Target, the sporulation protein SsgA from Actinomycetes: MFNETRIGTATVVEFIRPDGTVEPMNVDLQYRSDDPHAVTMRFQTRDQESTWVCGRELLSDGLLSPAGIGDVRLRPDHGDVLVLELFTEDSHAVFHLSADELGRFLDSTYAVVPAGREALDFELLLKDLLA

Starting design, a 94-residue minibinder: SLKEKKKILKVLEKLIEKIPKKPNKDMKKRLKEILDEEDEDFDEEEERIKRIILEIAIAESEDAKNDKELKQRIIIILWFFRKRLKKVIEEEEQ

Modelled complex:
């Protein structure tokens, strides 16, 4: 196999309907060492799969304080609960996730590709902008 | 200089505000519209910075499989850049 590491876990999250009712939903979390900034979340419904590519750093920030811009937002709530919000043009979906489960998943990704060792070189980009 | 870094941060934050509000459909066209628009709040240097940042983010997102993923990957890159730049600015202000 090529020199890459793939990390995945299946979990169940709570989909929070606008009327406050709760529906369990299967989600696959996936990470690849050759795509080190991104975490893929695959939400499984009865008829289809919805795929969301989220920033690893955004998810890590969201464990501690409200994080996110645009279509993906994550914030801590009470206890072990994280609130994940996903926006489309026409809709807004709210999910509750386990901070413990997401945190353990992210820890496993940082064990493979530590922060600061991602491929995108921030210092080089900044140098280009300032030149 | 710290002044220049703060201009870059200003541009990043504006892009982070604008891009999520664009529809997914025809995302490359939406990004080109942002490149071609002048922002009243930006001087010439800030417009140059906007062009460079967005061109880099688009180039880094060439692997995107569809318009939705392209938008998501652009946002990931802008968020990463903003996070690191804020840290550099904070350290320099100490």
């Amino acid at each position: 196999m090529f020199n890459e590491t793939r990390i995945g876990t299946a979990t169940v999250v709570e989909f929070i309907r606008p009327d406050g009712t709760v529906e369990p939903m299967n989600v696959d979390l996936q990470y690849r060492s050759d795509d080190p900034h991104a975490v893929t979340m695959r939400f499984q419904t009865r008829d289809q799969e919805s795929t969301w590519v989220c920033g690893r750093e955004l998810l890590s920030d969201g464990l501690l304080s409200p994080a996110g811009i645009g279509d993906v937002r994550l914030r801590p709530d009470h206890g072990d609960v994280l609130v994940l919000e996903l926006f489309t043009e026409d809709s807004h979906a709210v999910f509750h996730l386990s901070a413990d489960e997401l945190g353990r998943f992210l820890d496993s990704t940082y064990a493979v590709v530590p922060a600061g060792r991602e491929a995108l070189d921030f210092e080089l980009l900044l140098k280009d902008l300032l030149a | 200089s710290l002044k220049e870094k703060k201009k870059i941060l200003k541009v990043l934050e504006k892009l982070i505000e604008k891009i999520p509000k664009k529809p997914n459909k025809d995302m490359k066209k939406r990004l080109k519209e942002i490149l071609d628009e002048e922002d009243e709040d930006f001087d010439e240097e800030e417009e140059r910075i906007k062009r460079i940042i967005l061109e880099i983010a688009i180039a880094e997102s060439e692997d995107a499989k569809n318009d939705k993923e392209l938008k998501q990957r652009i946002i990931i890159i802008l968020w990463f850049f903003r996070k690191r730049l804020k840290k550099v600015i904070e350290e320099e202000e100490q």

The site on SsgA includes a strand around W52 and V53, a loop bearing I69, the acidic helix residues E57 and D61, and a largely hydrophobic stretch from L120 to L130. The binder meets it mainly through helix 4, supported by helices 1 and 3. All structures and binding effects here are inferred by computation, not observed. Each round makes substitutions in the template, the best binder so far.

## Round 1: I52F

Q: Binder I52, in helix 3, rests against target L129. Is the I52F variant predicted to be a stronger binder than the template?

A: No, equivalent. F52 meets the same leucine, which binder I49 now also reaches. Isoleucine probably covers this spot well enough, and the template stays.

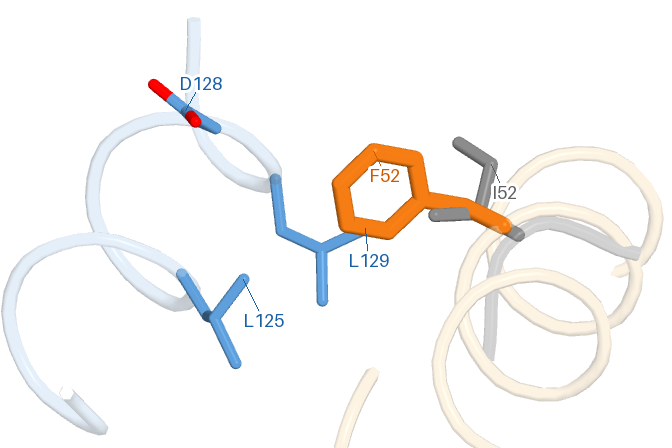
I52F beside target L125, D128 and L129, with the old side chain gray, the new one orange and target residues blue. Throughout, dashed lines are the polar contacts of just the one model drawn; a bond that most other predictions lack is treated as absent in the text.

## Round 2: W79V

Q: Binder W79, in helix 4, lies across target L58, A67, G68 and I69. Any predicted binding penalty from W79V?

A: None, and no bonus either. Valine keeps only the I69 contact, suggesting that tryptophan's broad footprint adds little net benefit. The substitution is not kept.

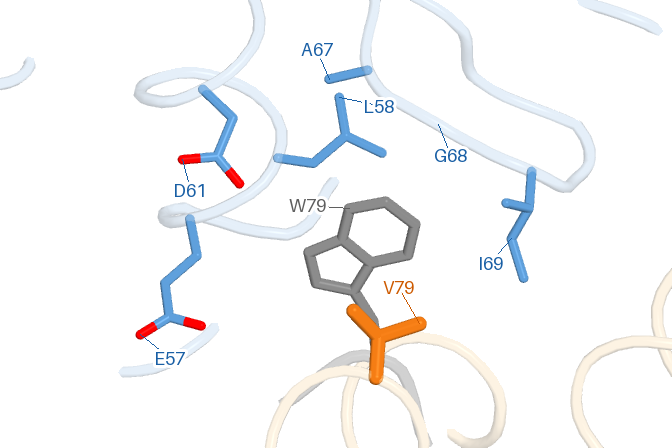
W79V with target E57, L58, D61 and the loop from A67 to I69.

## Round 3: F81V

Q: Binder F81, in helix 4, contacts target F122 and L125. Does F81V strengthen the binder's modelled hold on the target?

A: No, it stays roughly where it was. Valine reaches both residues, so an aromatic ring seems unnecessary here. Elsewhere, binder K83 gains a salt bridge to target E57, while binder V88 leaves target F122. The template is unchanged.

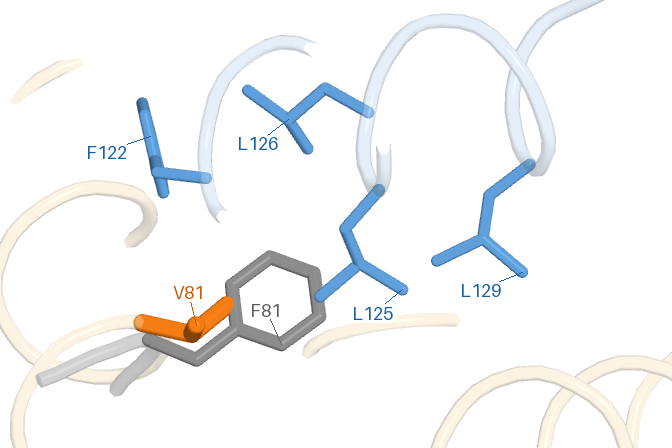
F81V facing target F122, L125, L126 and L129.

## Round 4: F81L/R84S

Q: Binder F81 touches target F122 and L125, while binder R84, a turn further on, touches F122 and pairs with target E57. Compare the F81L/R84S variant with the template: which is expected to bind more tightly?

A: Neither; they look equivalent. L81 keeps its predecessor's partners, and S84 still meets target F122 but loses the salt bridge. That bridge may be worth little, though the paired change leaves this uncertain. Neither substitution is retained.

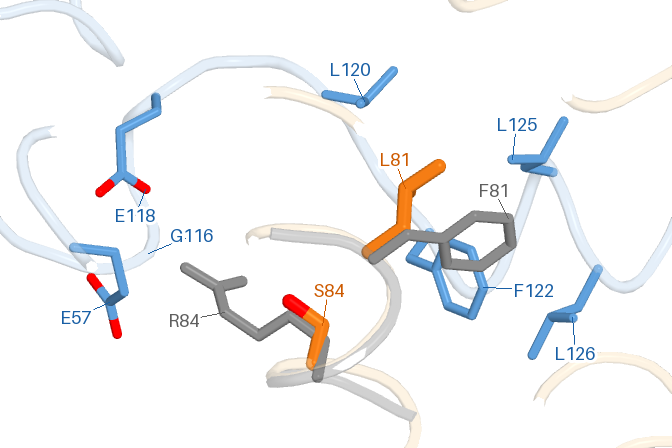
F81L/R84S near target E57, L120, F122, L125 and L126.

## Round 5: E60R/F81L

Q: Binder E60, in helix 3, leans on target L120, and binder F81 on target F122 and L125. Is predicted binding preserved, improved or reduced following E60R/F81L?

A: Preserved. Both positions keep their partners. Reversing the charge at 60 probably matters little because either side chain can offer its carbon stem to a leucine. The template stands.

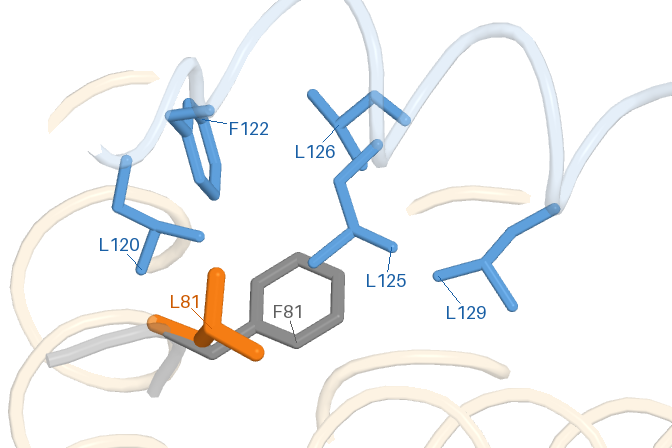
F81L among target L120, F122, L125, L126 and L129.

## Round 6: V88W

Q: Binder V88, late in helix 4, touches target F122. Can you tell me whether V88W damages the interface?

A: Binding is predicted to hold, without improving. W88 reaches target L126, K127 and L130 instead, and binder R84 pairs with target E123, but binder E60 and L85 lose their contacts. The gains and losses may cancel, and V88 remains.

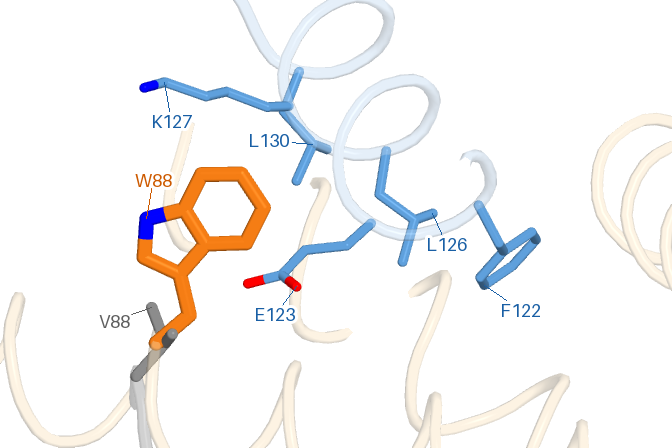
V88W alongside target F122, E123, L126, K127 and L130.

## Round 7: I56Y/F80L

Q: Binder I56, in helix 3, meets target L125, and binder F80, in helix 4, meets target H37, L120 and F122. Is the I56Y/F80L variant a stronger binder than the template?

A: Yes, it is predicted to be stronger, and it becomes the template. Y56 spans target L120 and L125, L80 sits against target H37 and E57, and binder W79 gains target E57 and D61. Enlarging one side chain while shrinking the other may improve the fit around L120, but neither substitution can be credited alone.

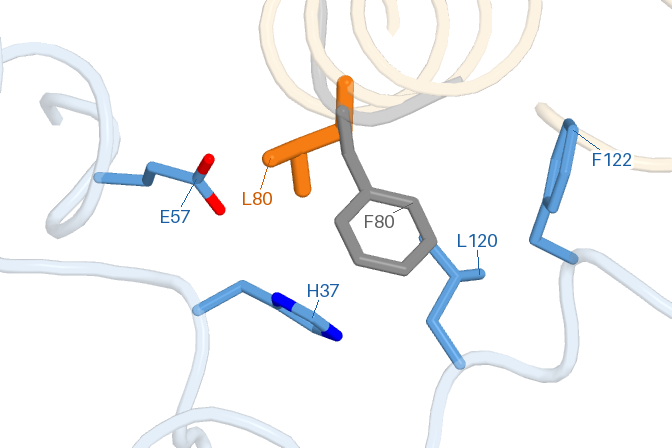
F80L with target H37, E57, L120 and F122.

## Round 8: K83H

Q: Binder K83, in helix 4, forms salt bridges with target E57 and D61. Any binding penalty from K83H?

A: Yes, a predicted penalty. Histidine only grazes these acids, and binder W79 loses contact with them too. Being shorter and mostly uncharged at neutral pH, histidine probably cannot replace lysine at this negative patch. K83 stays.

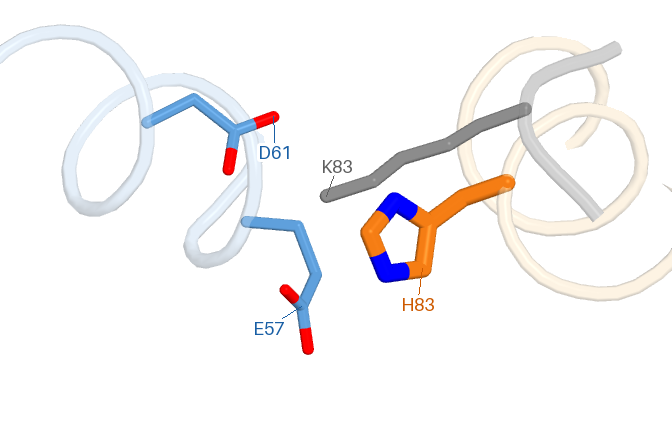
K83H opposite target E57 and D61.

## Round 9: P23G

Q: Binder P23, in a loop, lies against target E89. Does P23G strengthen the binder's grip?

A: No, computed binding stays about the same. Glycine has no side chain and scarcely reaches E89, which suggests that neither this contact nor proline's stiffness contributes much. The substitution is set aside.

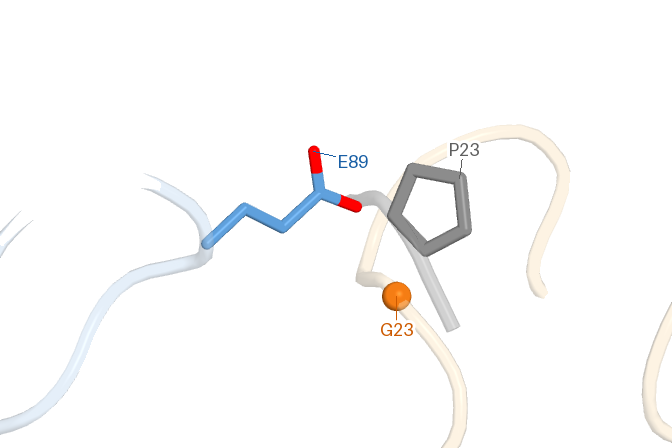
P23G next to target E89.

## Round 10: F81P

Q: In the current template, binder F81 nestles among target F122, L125 and L129. Compare the F81P variant with the template: which binds more tightly?

A: The template does, by a large predicted margin. P81 touches target F122 and L126, while binder R48 and I49 lose their hold on target L129. Since valine and leucine are tolerated here, the likely problem is the backbone: proline lacks the amide hydrogen a helix needs and may distort helix 4. F81 remains.

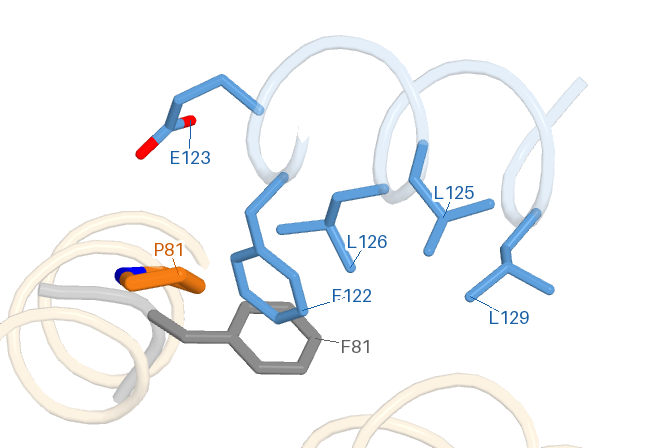
F81P near target F122, E123, L125, L126 and L129.

## Round 11: R84F

Q: Binder R84 forms a salt bridge with target E57 and rests on target F122. Is binding preserved, improved or reduced following R84F?

A: Improved, in the prediction, so F84 joins the template. Its ring contacts target F122, E123 and L126, and binder Y56 also gains F122. Broader nonpolar packing on this target helix probably outweighs the salt bridge, which already looks dispensable in the serine variant of round 4.

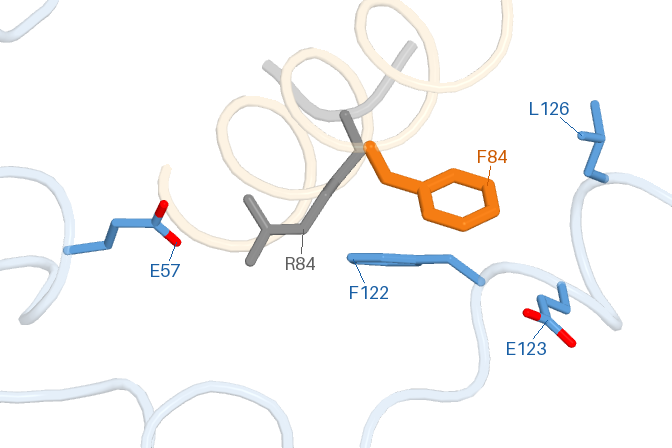
R84F with target E57, F122, E123 and L126.

## Round 12: Y56L

Q: Binder Y56 now hydrogen-bonds to the backbone of target D121 and touches target F122 and L125. Could you say whether Y56L damages the interface?

A: Modelled binding holds at about the same level. Leucine gives up the hydrogen bond and settles against target L120 and L125, while binder I77 also reaches L120. Hydrophobic contact may therefore be enough at position 56. With nothing gained, the template keeps Y56.

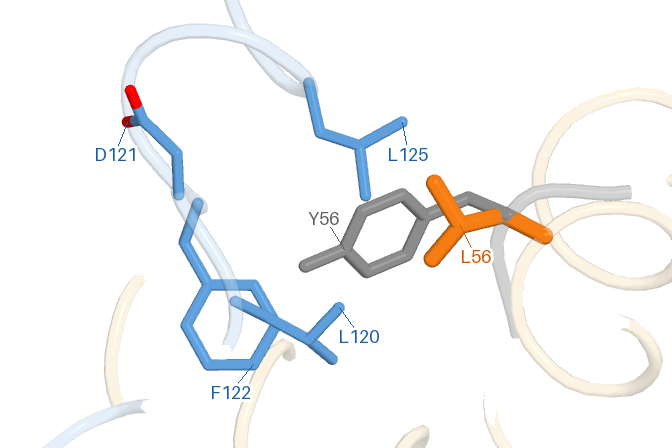
Y56L beside target L120, D121, F122 and L125.

## Round 13: L80Q

Q: Binder L80 now sits against target E57 and F122. Is the L80Q variant a stronger binder than the template?

A: No, it is predicted to be weaker. Glutamine retains only F122, and binder I75 loses target I69. A polar amide is probably costly to shield from water in a space that suits leucine. L80 is retained.

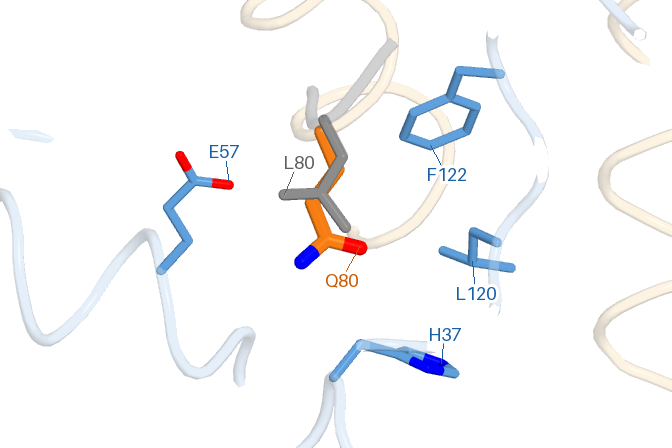
L80Q among target H37, E57, L120 and F122.

## Round 14: W79Y

Q: Binder W79 now contacts target E57, L58, D61 and I69. Any binding penalty from W79Y?

A: None; it is a predicted bonus, and Y79 enters the template. Tyrosine stays against target L58 and I69 and hydrogen-bonds to target D61. A ring tipped with a hydroxyl seems to suit this border between nonpolar and acidic surface, supplying a bond that neither tryptophan nor valine makes in these models.

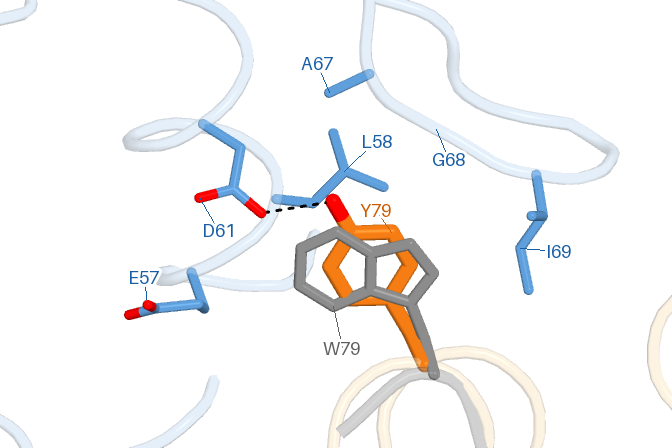
W79Y facing target E57, L58, D61, A67, G68 and I69.

## Round 15: I49F/I77R

Q: Binder I49, in helix 3, touches target L129, and binder I77, in helix 4, touches target L120. Does I49F/I77R strengthen the binder's hold?

A: No, expected binding stays roughly where it was. F49 keeps target L129 and R77 forms a salt bridge with target D121, but binder K83 loses its bridge to target E57. One charge pair may simply replace another. Neither substitution is carried forward.

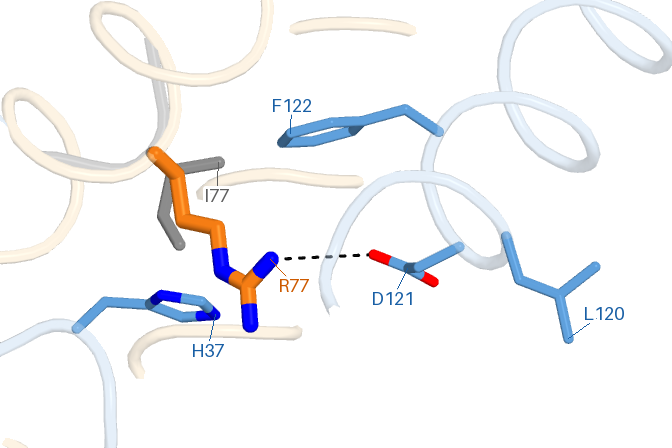
I77R near target H37, L120, D121 and F122.

## Round 16: L80T/F84L

Q: Binder L80 contacts target H37, E57 and F122, and binder F84 covers target F122, E123 and L126. Between the L80T/F84L variant and the template, which is predicted to bind more tightly?

A: The template, which therefore stays. Both new residues touch only target F122. The smaller side chains probably leave this surface less well covered, though the loss cannot be assigned to either alone.

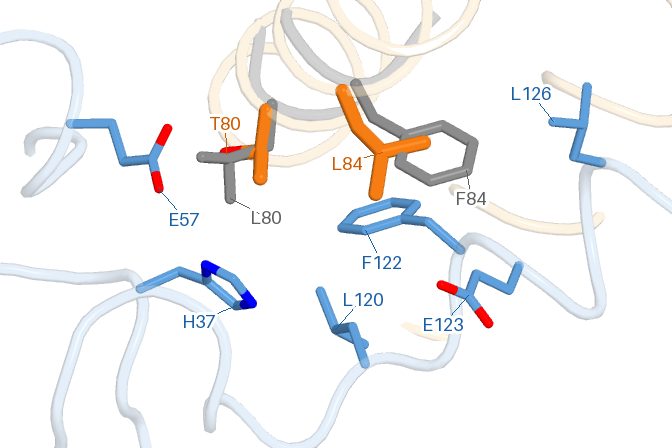
L80T/F84L with target H37, E57, L120, F122, E123 and L126.

## The resulting design

The best design of the series carries I56Y/W79Y/F80L/R84F. It is predicted to bind far better than the start, and its interface is modelled with confidence.

Its sequence: SLKEKKKILKVLEKLIEKIPKKPNKDMKKRLKEILDEEDEDFDEEEERIKRIILEYAIAESEDAKNDKELKQRIIIILYLFRKFLKKVIEEEEQ

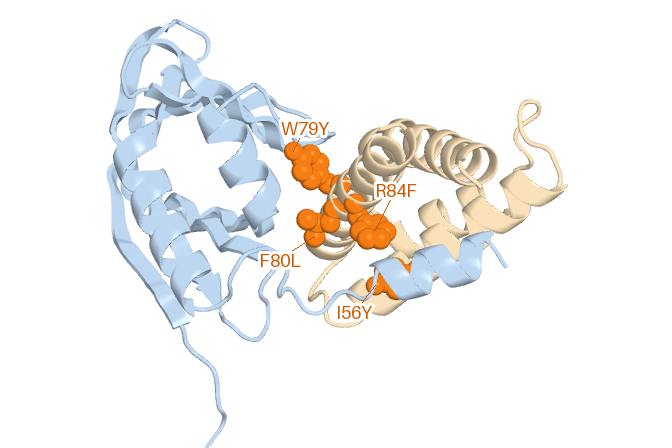
The whole final complex, with the target pale blue, the binder pale orange and side chains that differ from the start as orange spheres.

## What SsgA wants from a binder

The predictions favor an unbroken helix 4 that matches both acidic and hydrophobic surface. Toward target E57 and D61, they favor a hydrogen-bonding tyrosine at binder position 79 and a long, positive lysine at 83. Around target F122, they favor leucine at binder position 80 together with tyrosine or leucine at 56, an aromatic ring at 84, and phenylalanine, leucine or valine at 81.

Binder K68, Q72 and I76 line the target strand, and binder R48 hydrogen-bonds to the backbone near the target's end, but their importance is untested. Extra bulk at binder positions 49, 52 or 88 brings no predicted gain in the variants tried. The predictions argue against histidine at 83, glutamine at 80, shrinking 80 and 84 together and, above all, proline at 81.